# Reviewing a nanobody against a SnoaL-like polyketide cyclase

The site on this SnoaL-like polyketide cyclase is largely nonpolar, built from loops and a helical stretch rich in proline, valine, methionine and glycine. Most of its hydrogen-bonding groups belong to the backbone, so a binder must cover greasy side chains while finding partners for exposed peptide groups. All structures and binding changes described here are computed, and none is measured.

Target sequence: MTTPAELAERARQRWNAGDLPGYLELYAEDLRFHGVEPGPMDKAAVAAFYGQFWSAMGAPGRPNPHLEFHQQLTDGDMFACRFVVSGEHHGDFMGVPATGRPYEIGGVTIMRFRGDQVVERWTTADFLGLMVQLGAVPAPAMA

Starting nanobody: QVQLQESGGGLVQAGGSLRLSCAASGNTLGLFILGWYRQAPGKEREFVAAINYLGSPKYADSVKGRFTISRDNAKNTVYLQMNSLKPEDTAVYYCASFFTDYWGQGTQVTVSS

In silico complex, binder last:
């Protein structure tokens, strides 16, 4: 039986191979994806979001951003990891015009599986750090 | 934590106009993209419009050309100007924060024929 960690790793490999349709096979048709839009995104919204992300934020010479998994935890039908996504800002993303700057986004995600597919995912990604790196907002004043 | 408070809803005749306001407070991430969603009785909540901190707007196809979203960063307030209103625009309108999933309480818009 393929474990949640093995399924997530297969999806990561498809992502890094530039295969977005193959990556999206990770998700069930009734997917609920949290952490970007208010309320959950369905599978179509996730596909659109990642399509926009890839079109603007891919690694040099690649269609895809580069995706790493680090600390990983599995408990039953749940998989969680700390991830890092990186690339260059070469197109419009979230209304921010291309800057040409490299970026790196760290985050944590939790995936609940049903069989071989994710039915719900909760992601907390450092989008503030991204917007600071892109110059879209000033760095927070820390003292 | 983000706090969102809508105002400006009410009853209006078809073809009329209303302006909704969303007063916001919170961290920079929570205020970066603010949007309007609406929910009519018996229907799912649907996207209406959103605007990022730089003033770049997005609209649902059903409202393009009729609704205008804007923001005043000095006041942390987002506005939805709704023109040429139709009975199908009747809904509770919610202000919402991207990334943080905070929602306002909603404001009722009713468009009579």
């Amino acid at each position: 039986m393929t474990t949640p960690a093995e399924l997530a790793e297969r999806a990561r490999q498809r992502w890094n191979a530039g295969d977005l349709p193959g990556y999206l096979e990770l998700y069930a048709e009734d997917l609920r994806f949290h952490g970007v839009e208010p309320g959950p995104m369905d599978k179509a919204a996730v596909a659109a979001f990642y399509g926009q992300f890839w079109s603007a934020m891919g690694a040099p010479g690649r269609p895809n951003p580069h995706l790493e998994f680090h600390q990983q935890l599995t408990d039953g039908d749940m998989f969680a990891c700390r991830f890092v996504v990186s690339g260059e800002h070469h197109g419009d993303f979230m209304g921010v015009p291309a800057t040409g700057r490299p970026y790196e986004i760290g985050g944590v995600t939790i995936m609940r599986f049903r069989g071989d597919q994710v039915v719900e995912r909760w992601t907390t990604a450092d989008f503030l750090g991204l917007m600071v790196q892109l110059g879209a907002v000033p760095a927070p004043a820390m003292a | 934590q983000v706090q969102l408070q809508e105002s400006g809803g009410g009853l209006v005749q078809a073809g009329g106009s209303l302006r909704l306001s969303c007063a916001a407070s919170g961290n920079t991430l929570g205020l970066f993209i603010l949007g309007w969603y609406r929910q009519a009785p018996g229907k799912e909540r649907e996207f209406v419009a959103a605007i990022n901190y730089l003033g770049s707007p997005k609209y649902a196809d059903s409202v393009k050309g009729r609704f205008t979203i804007s923001r005043d960063n000095a006041k942390n307030t987002v506005y939805l100007q709704m023109n040429s209103l139709k009975p199908e625009d009747t809904a509770v309108y919610y202000c919402a924060s991207f990334f943080t999933d905070y929602w306002g309480q909603g404001t009722q818009v009713t468009v009579s024929s």

Residues are numbered sequentially along each chain, without an antibody numbering scheme. Each mutant is made from, and compared with, the parent sequence, meaning the best design so far.

## A96D

The complex with the A96D mutant is likely much looser than with the parent sequence. Binder Ala96, in CDR3, rests against target Pro38, whereas the mutant has no reliably modelled placement. A proline ring offers a carboxylate no hydrogen bond, so the cost may come from burying charge, adding bulk, or both.

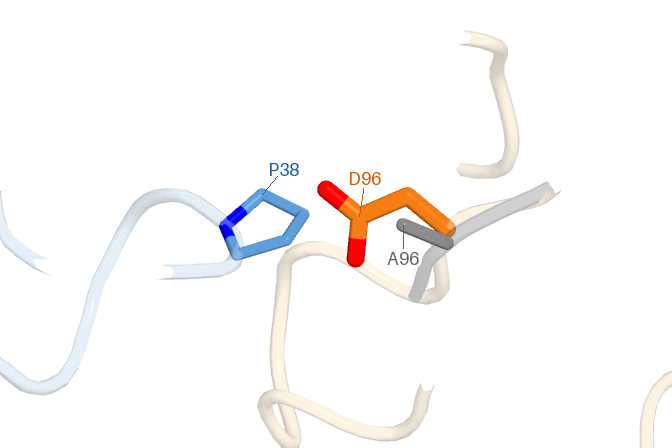
A96D laid onto the parent's pose beside target Pro38, with the old side chain gray, the new one orange and the target blue. Each close-up shows one of several predicted models, with close polar atoms joined by dashes; the text counts only contacts that most of the models share.

## A96F

With A96F, predicted binding gets much worse. The alanine's contact with target Pro38 again gives way to an uncertain complex. Aromatic rings often stack well on proline, so this result suggests that there is too little room here for one.

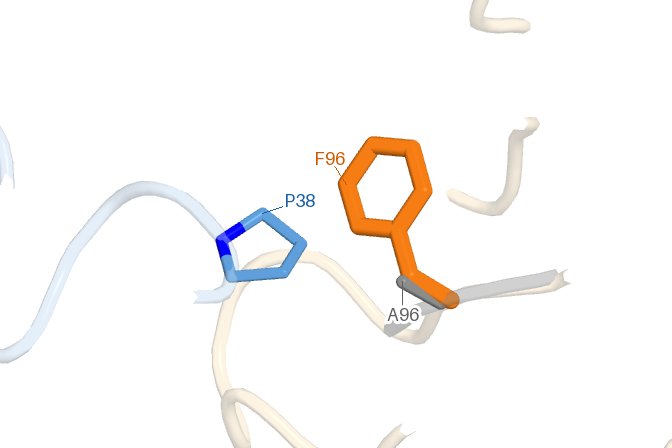
A96F laid onto the parent's pose, with target Pro38.

## L29D

What L29D does is boost predicted binding, and it is carried forward. Binder Leu29, in CDR1, lies against target Phe127 and Leu128, while aspartate touches target Pro140 instead. Trading hydrophobic packing for a charge beside proline is not an obvious gain, and the contacts do not explain it.

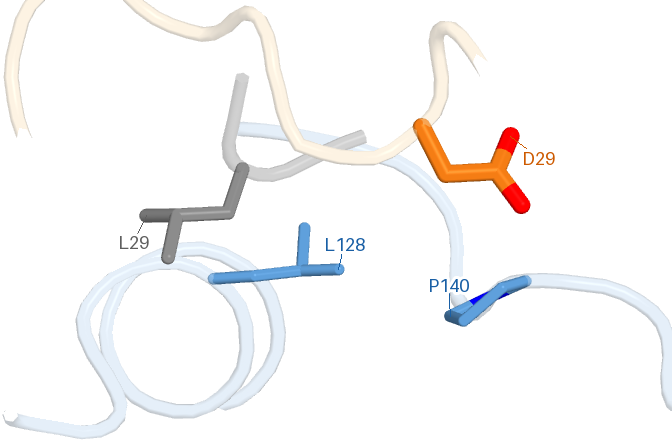
L29D with the old binder laid onto the new pose, near target Leu128 and Pro140.

## D101F

The target likely holds the D101F mutant far more loosely than the parent sequence. Binder Asp101, in CDR3, hydrogen-bonds to the backbone of target Gly39, and with phenylalanine no dependable arrangement emerges. The ring cannot replace that bond, which probably helps locate CDR3 on this loop.

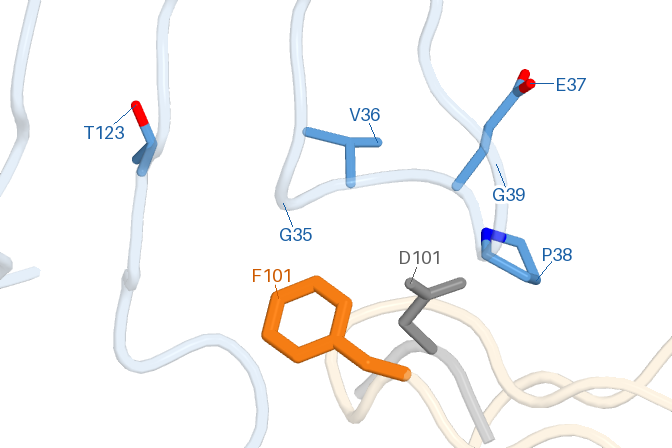
D101F with target Gly35 through Gly39 and Thr123.

## A96V

For A96V, modelled binding also falls sharply. The mutant cannot be placed with confidence, even though valine keeps the nonpolar character that alanine presents to target Pro38. Charged, aromatic and small branched replacements all fare badly, making limited space the simplest shared explanation.

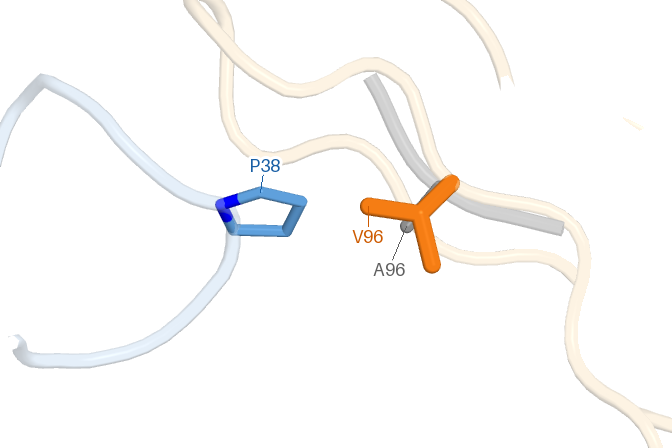
A96V laid onto the parent's pose next to target Pro38.

## N52W

N52W greatly reduces predicted binding. Binder Asn52, in CDR2, hydrogen-bonds to the backbone at target Met94 and Gly95, while the tryptophan mutant has no trustworthy bound structure. A bulky indole probably cannot reproduce the compact amide's fit to this loop.

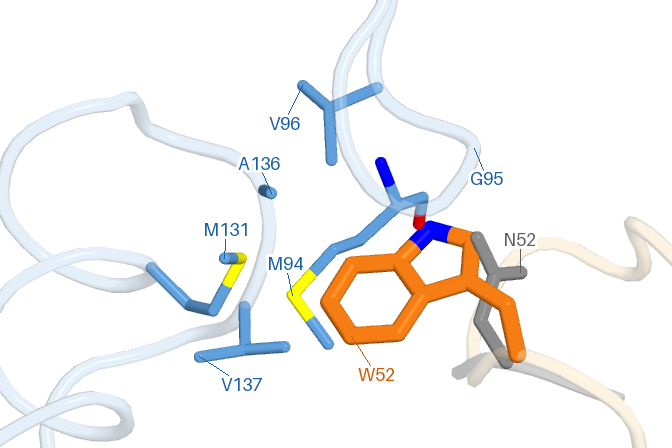
N52W among target Met94, Gly95, Val96, Met131, Ala136 and Val137.

## D29Y

The complex bearing D29Y is likely tighter than with the parent sequence, so this mutant becomes the new parent. Binder Tyr29 keeps the aspartate's contact with target Pro140, adds packing against Leu128 and Ala139, and hydrogen-bonds to the backbone of Pro138. Elsewhere, binder Ser56 comes into contact with target Gly95. Tyrosine plausibly suits this patch because its ring covers nonpolar surface while its hydroxyl can pair with backbone.

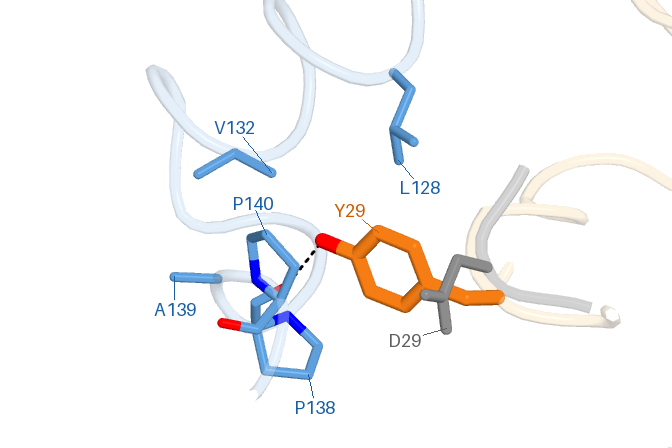
D29Y with target Leu128, Val132, Pro138, Ala139 and Pro140.

## Y53R

When it comes to Y53R, predicted binding gets far worse. Binder Tyr53, in CDR2, lies against target Val137 and Pro138, but arginine only grazes Val137. Neighbouring binder Leu54 also loses contact with target Ala136. A flexible, charged chain seems a poor replacement for a flat ring on this nonpolar stretch.

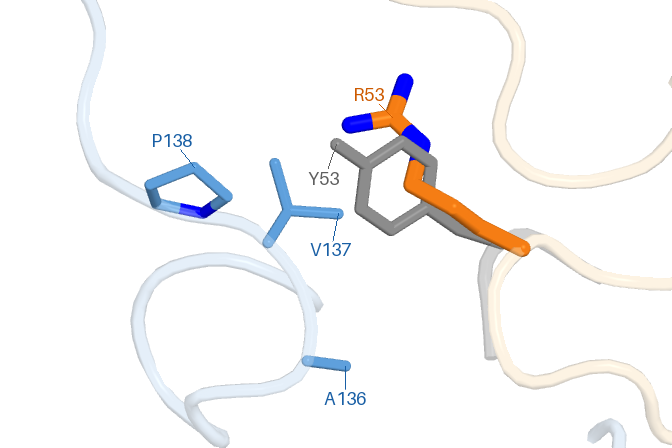
Y53R beside target Ala136, Val137 and Pro138.

## F99V

What F99V does is cut expected binding severely. Binder Phe99, in CDR3, nestles among target Val36, Met94 and Phe127, and its backbone hydrogen-bonds to that of Val36. The valine mutant's position on the target is unresolved. Valine could in principle keep a backbone bond, so the likelier problem is that it is too short to bridge these separate target segments.

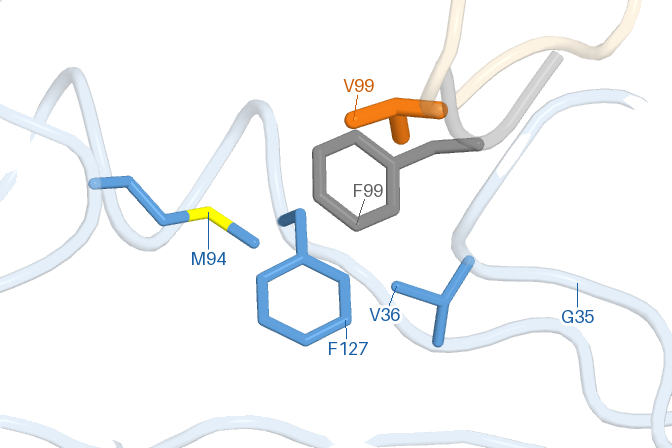
F99V laid onto the parent's pose, with target Gly35, Val36, Met94 and Phe127.

## S97L

The S97L complex is likely much looser than the parent's. Serine and leucine at this CDR3 position both merely brush target Pro38, and the losses appear elsewhere. Binder Tyr29 gives up its hydrogen bond to target Pro138 and its contact with Ala139, and binder Leu54 parts from target Val96. The larger side chain may disturb how the nanobody's loops sit together.

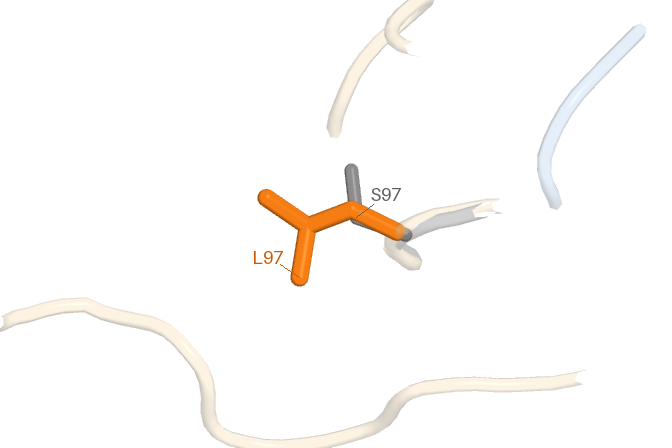
S97L, with no target residue close enough to be drawn.

## N52V

With N52V, predicted binding gets worse. Binder Val52 contacts target Val96 in place of the asparagine's hydrogen bonds to Met94 and Gly95. Backbone hydrogen bonds form from binder Leu54 to target Ala136 and from binder Ser56 to target Gly95, and binder Lys58 gains a salt bridge with target Asp92. However, binder Tyr29 loses target Ala139, and Leu54 loses target Val96.

New contacts therefore need not add up to a gain. Together with N52W, this suggests that the small amide matters, with valine perhaps less disruptive than tryptophan because it is closer in size.

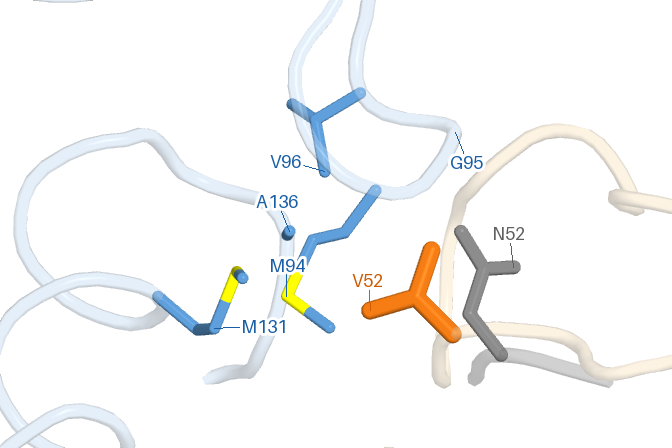
N52V with target Met94, Gly95, Val96, Met131 and Ala136.

## S97M

S97M lowers modelled binding steeply. Binder Ser97 makes only marginal contact with target Pro38, yet methionine leaves the whole complex poorly defined. Since both flexible methionine and branched leucine fare badly, the binder may need serine's small size or its hydroxyl to keep its own shape.

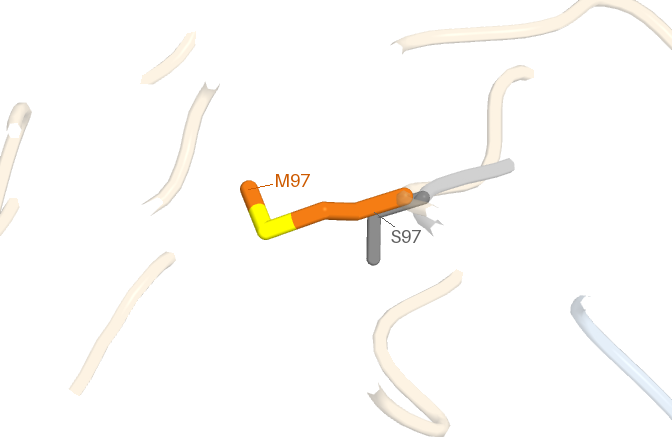
S97M, where no target residue lies near enough to show.

## I33P

The complex with I33P is likely far weaker than with the parent sequence. Binder Ile33, in CDR1, leans on target Met94, and the proline mutant yields no convincing binding geometry. Proline shortens the nonpolar reach, removes a backbone NH and restricts the chain, any of which could be responsible.

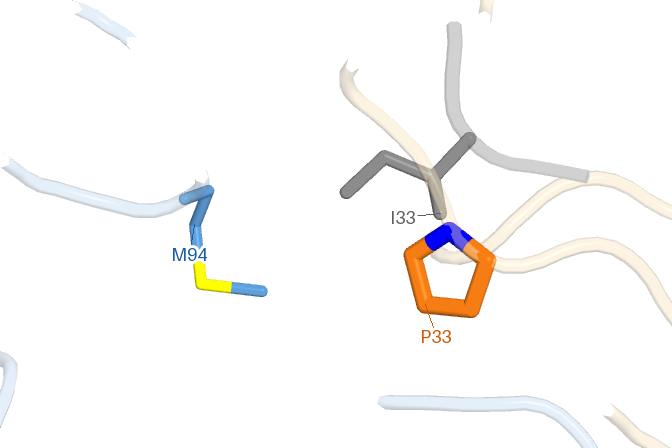
I33P next to target Met94.

## S56D

As for S56D, expected binding drops by a large margin. Binder Ser56, in CDR2, sits against target Gly95, while the aspartate mutant's placement remains uncertain. Glycine lets a partner approach the backbone closely, where a larger, charged group may lose water and meet carbonyl oxygens that repel it.

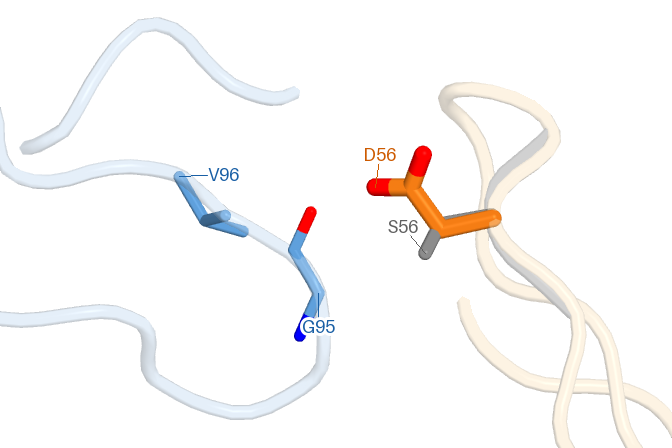
S56D laid onto the parent's pose, with target Gly95 and Val96.

## F98W

What F98W does is improve predicted binding, and the substitution is kept. At this CDR3 position, tryptophan lies against target Glu37 and Pro38, just as phenylalanine does. The broader indole may cover the proline and the aliphatic part of the glutamate more fully, although the unchanged partners cannot confirm this.

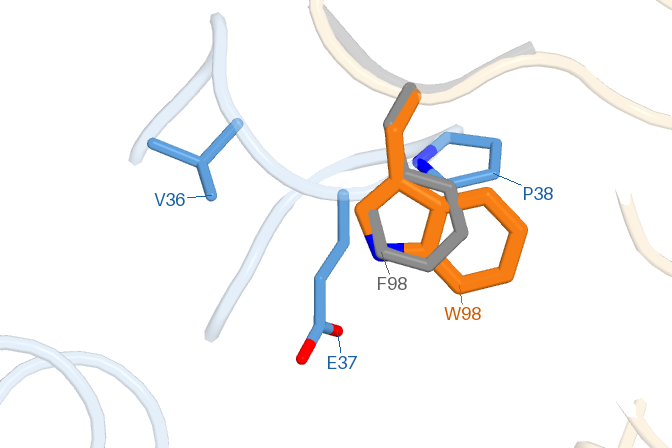
F98W with target Val36, Glu37 and Pro38.

## L29Y+F98W

The best design overall carries L29Y+F98W, with the tyrosine reached by way of aspartate. Its interface is modelled with confidence, and it is predicted to bind far better than the starting nanobody.

Final nanobody: QVQLQESGGGLVQAGGSLRLSCAASGNTYGLFILGWYRQAPGKEREFVAAINYLGSPKYADSVKGRFTISRDNAKNTVYLQMNSLKPEDTAVYYCASWFTDYWGQGTQVTVSS

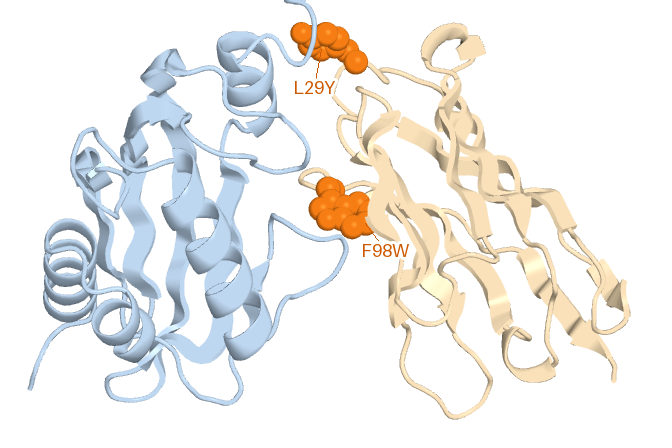
The whole final complex, with the target pale blue, the binder pale orange and the side chains that differ from the start as orange spheres.

## What the predictions favor

Around target Pro38, the predictions favor tryptophan at binder position 98 and a small alanine at 96. Binder framework residues Tyr37 and Trp103, which are untested, also contact this proline. Binder position 99 appears to need a large nonpolar side chain such as phenylalanine to span target Val36, Met94 and Phe127, with binder Ile33 also covering Met94.

Along target Ala136 to Pro140, the models prefer aromatic coverage. Binder Tyr29 reaches target Leu128 and Pro140 and bonds to the Pro138 backbone, while binder Tyr53 covers target Val137 and Pro138. The untested binder residues Phe32 and Leu54 add nonpolar contacts nearby.

Compact polar side chains are favored where they meet target backbone, with binder Asn52 at target Met94 and binder Asp101 at target Gly39. On the binder, the predictions argue against replacing either with a hydrophobe, enlarging Ala96 or Ser97, shrinking Phe99, putting proline at 33, or introducing arginine at 53 or aspartate at 56.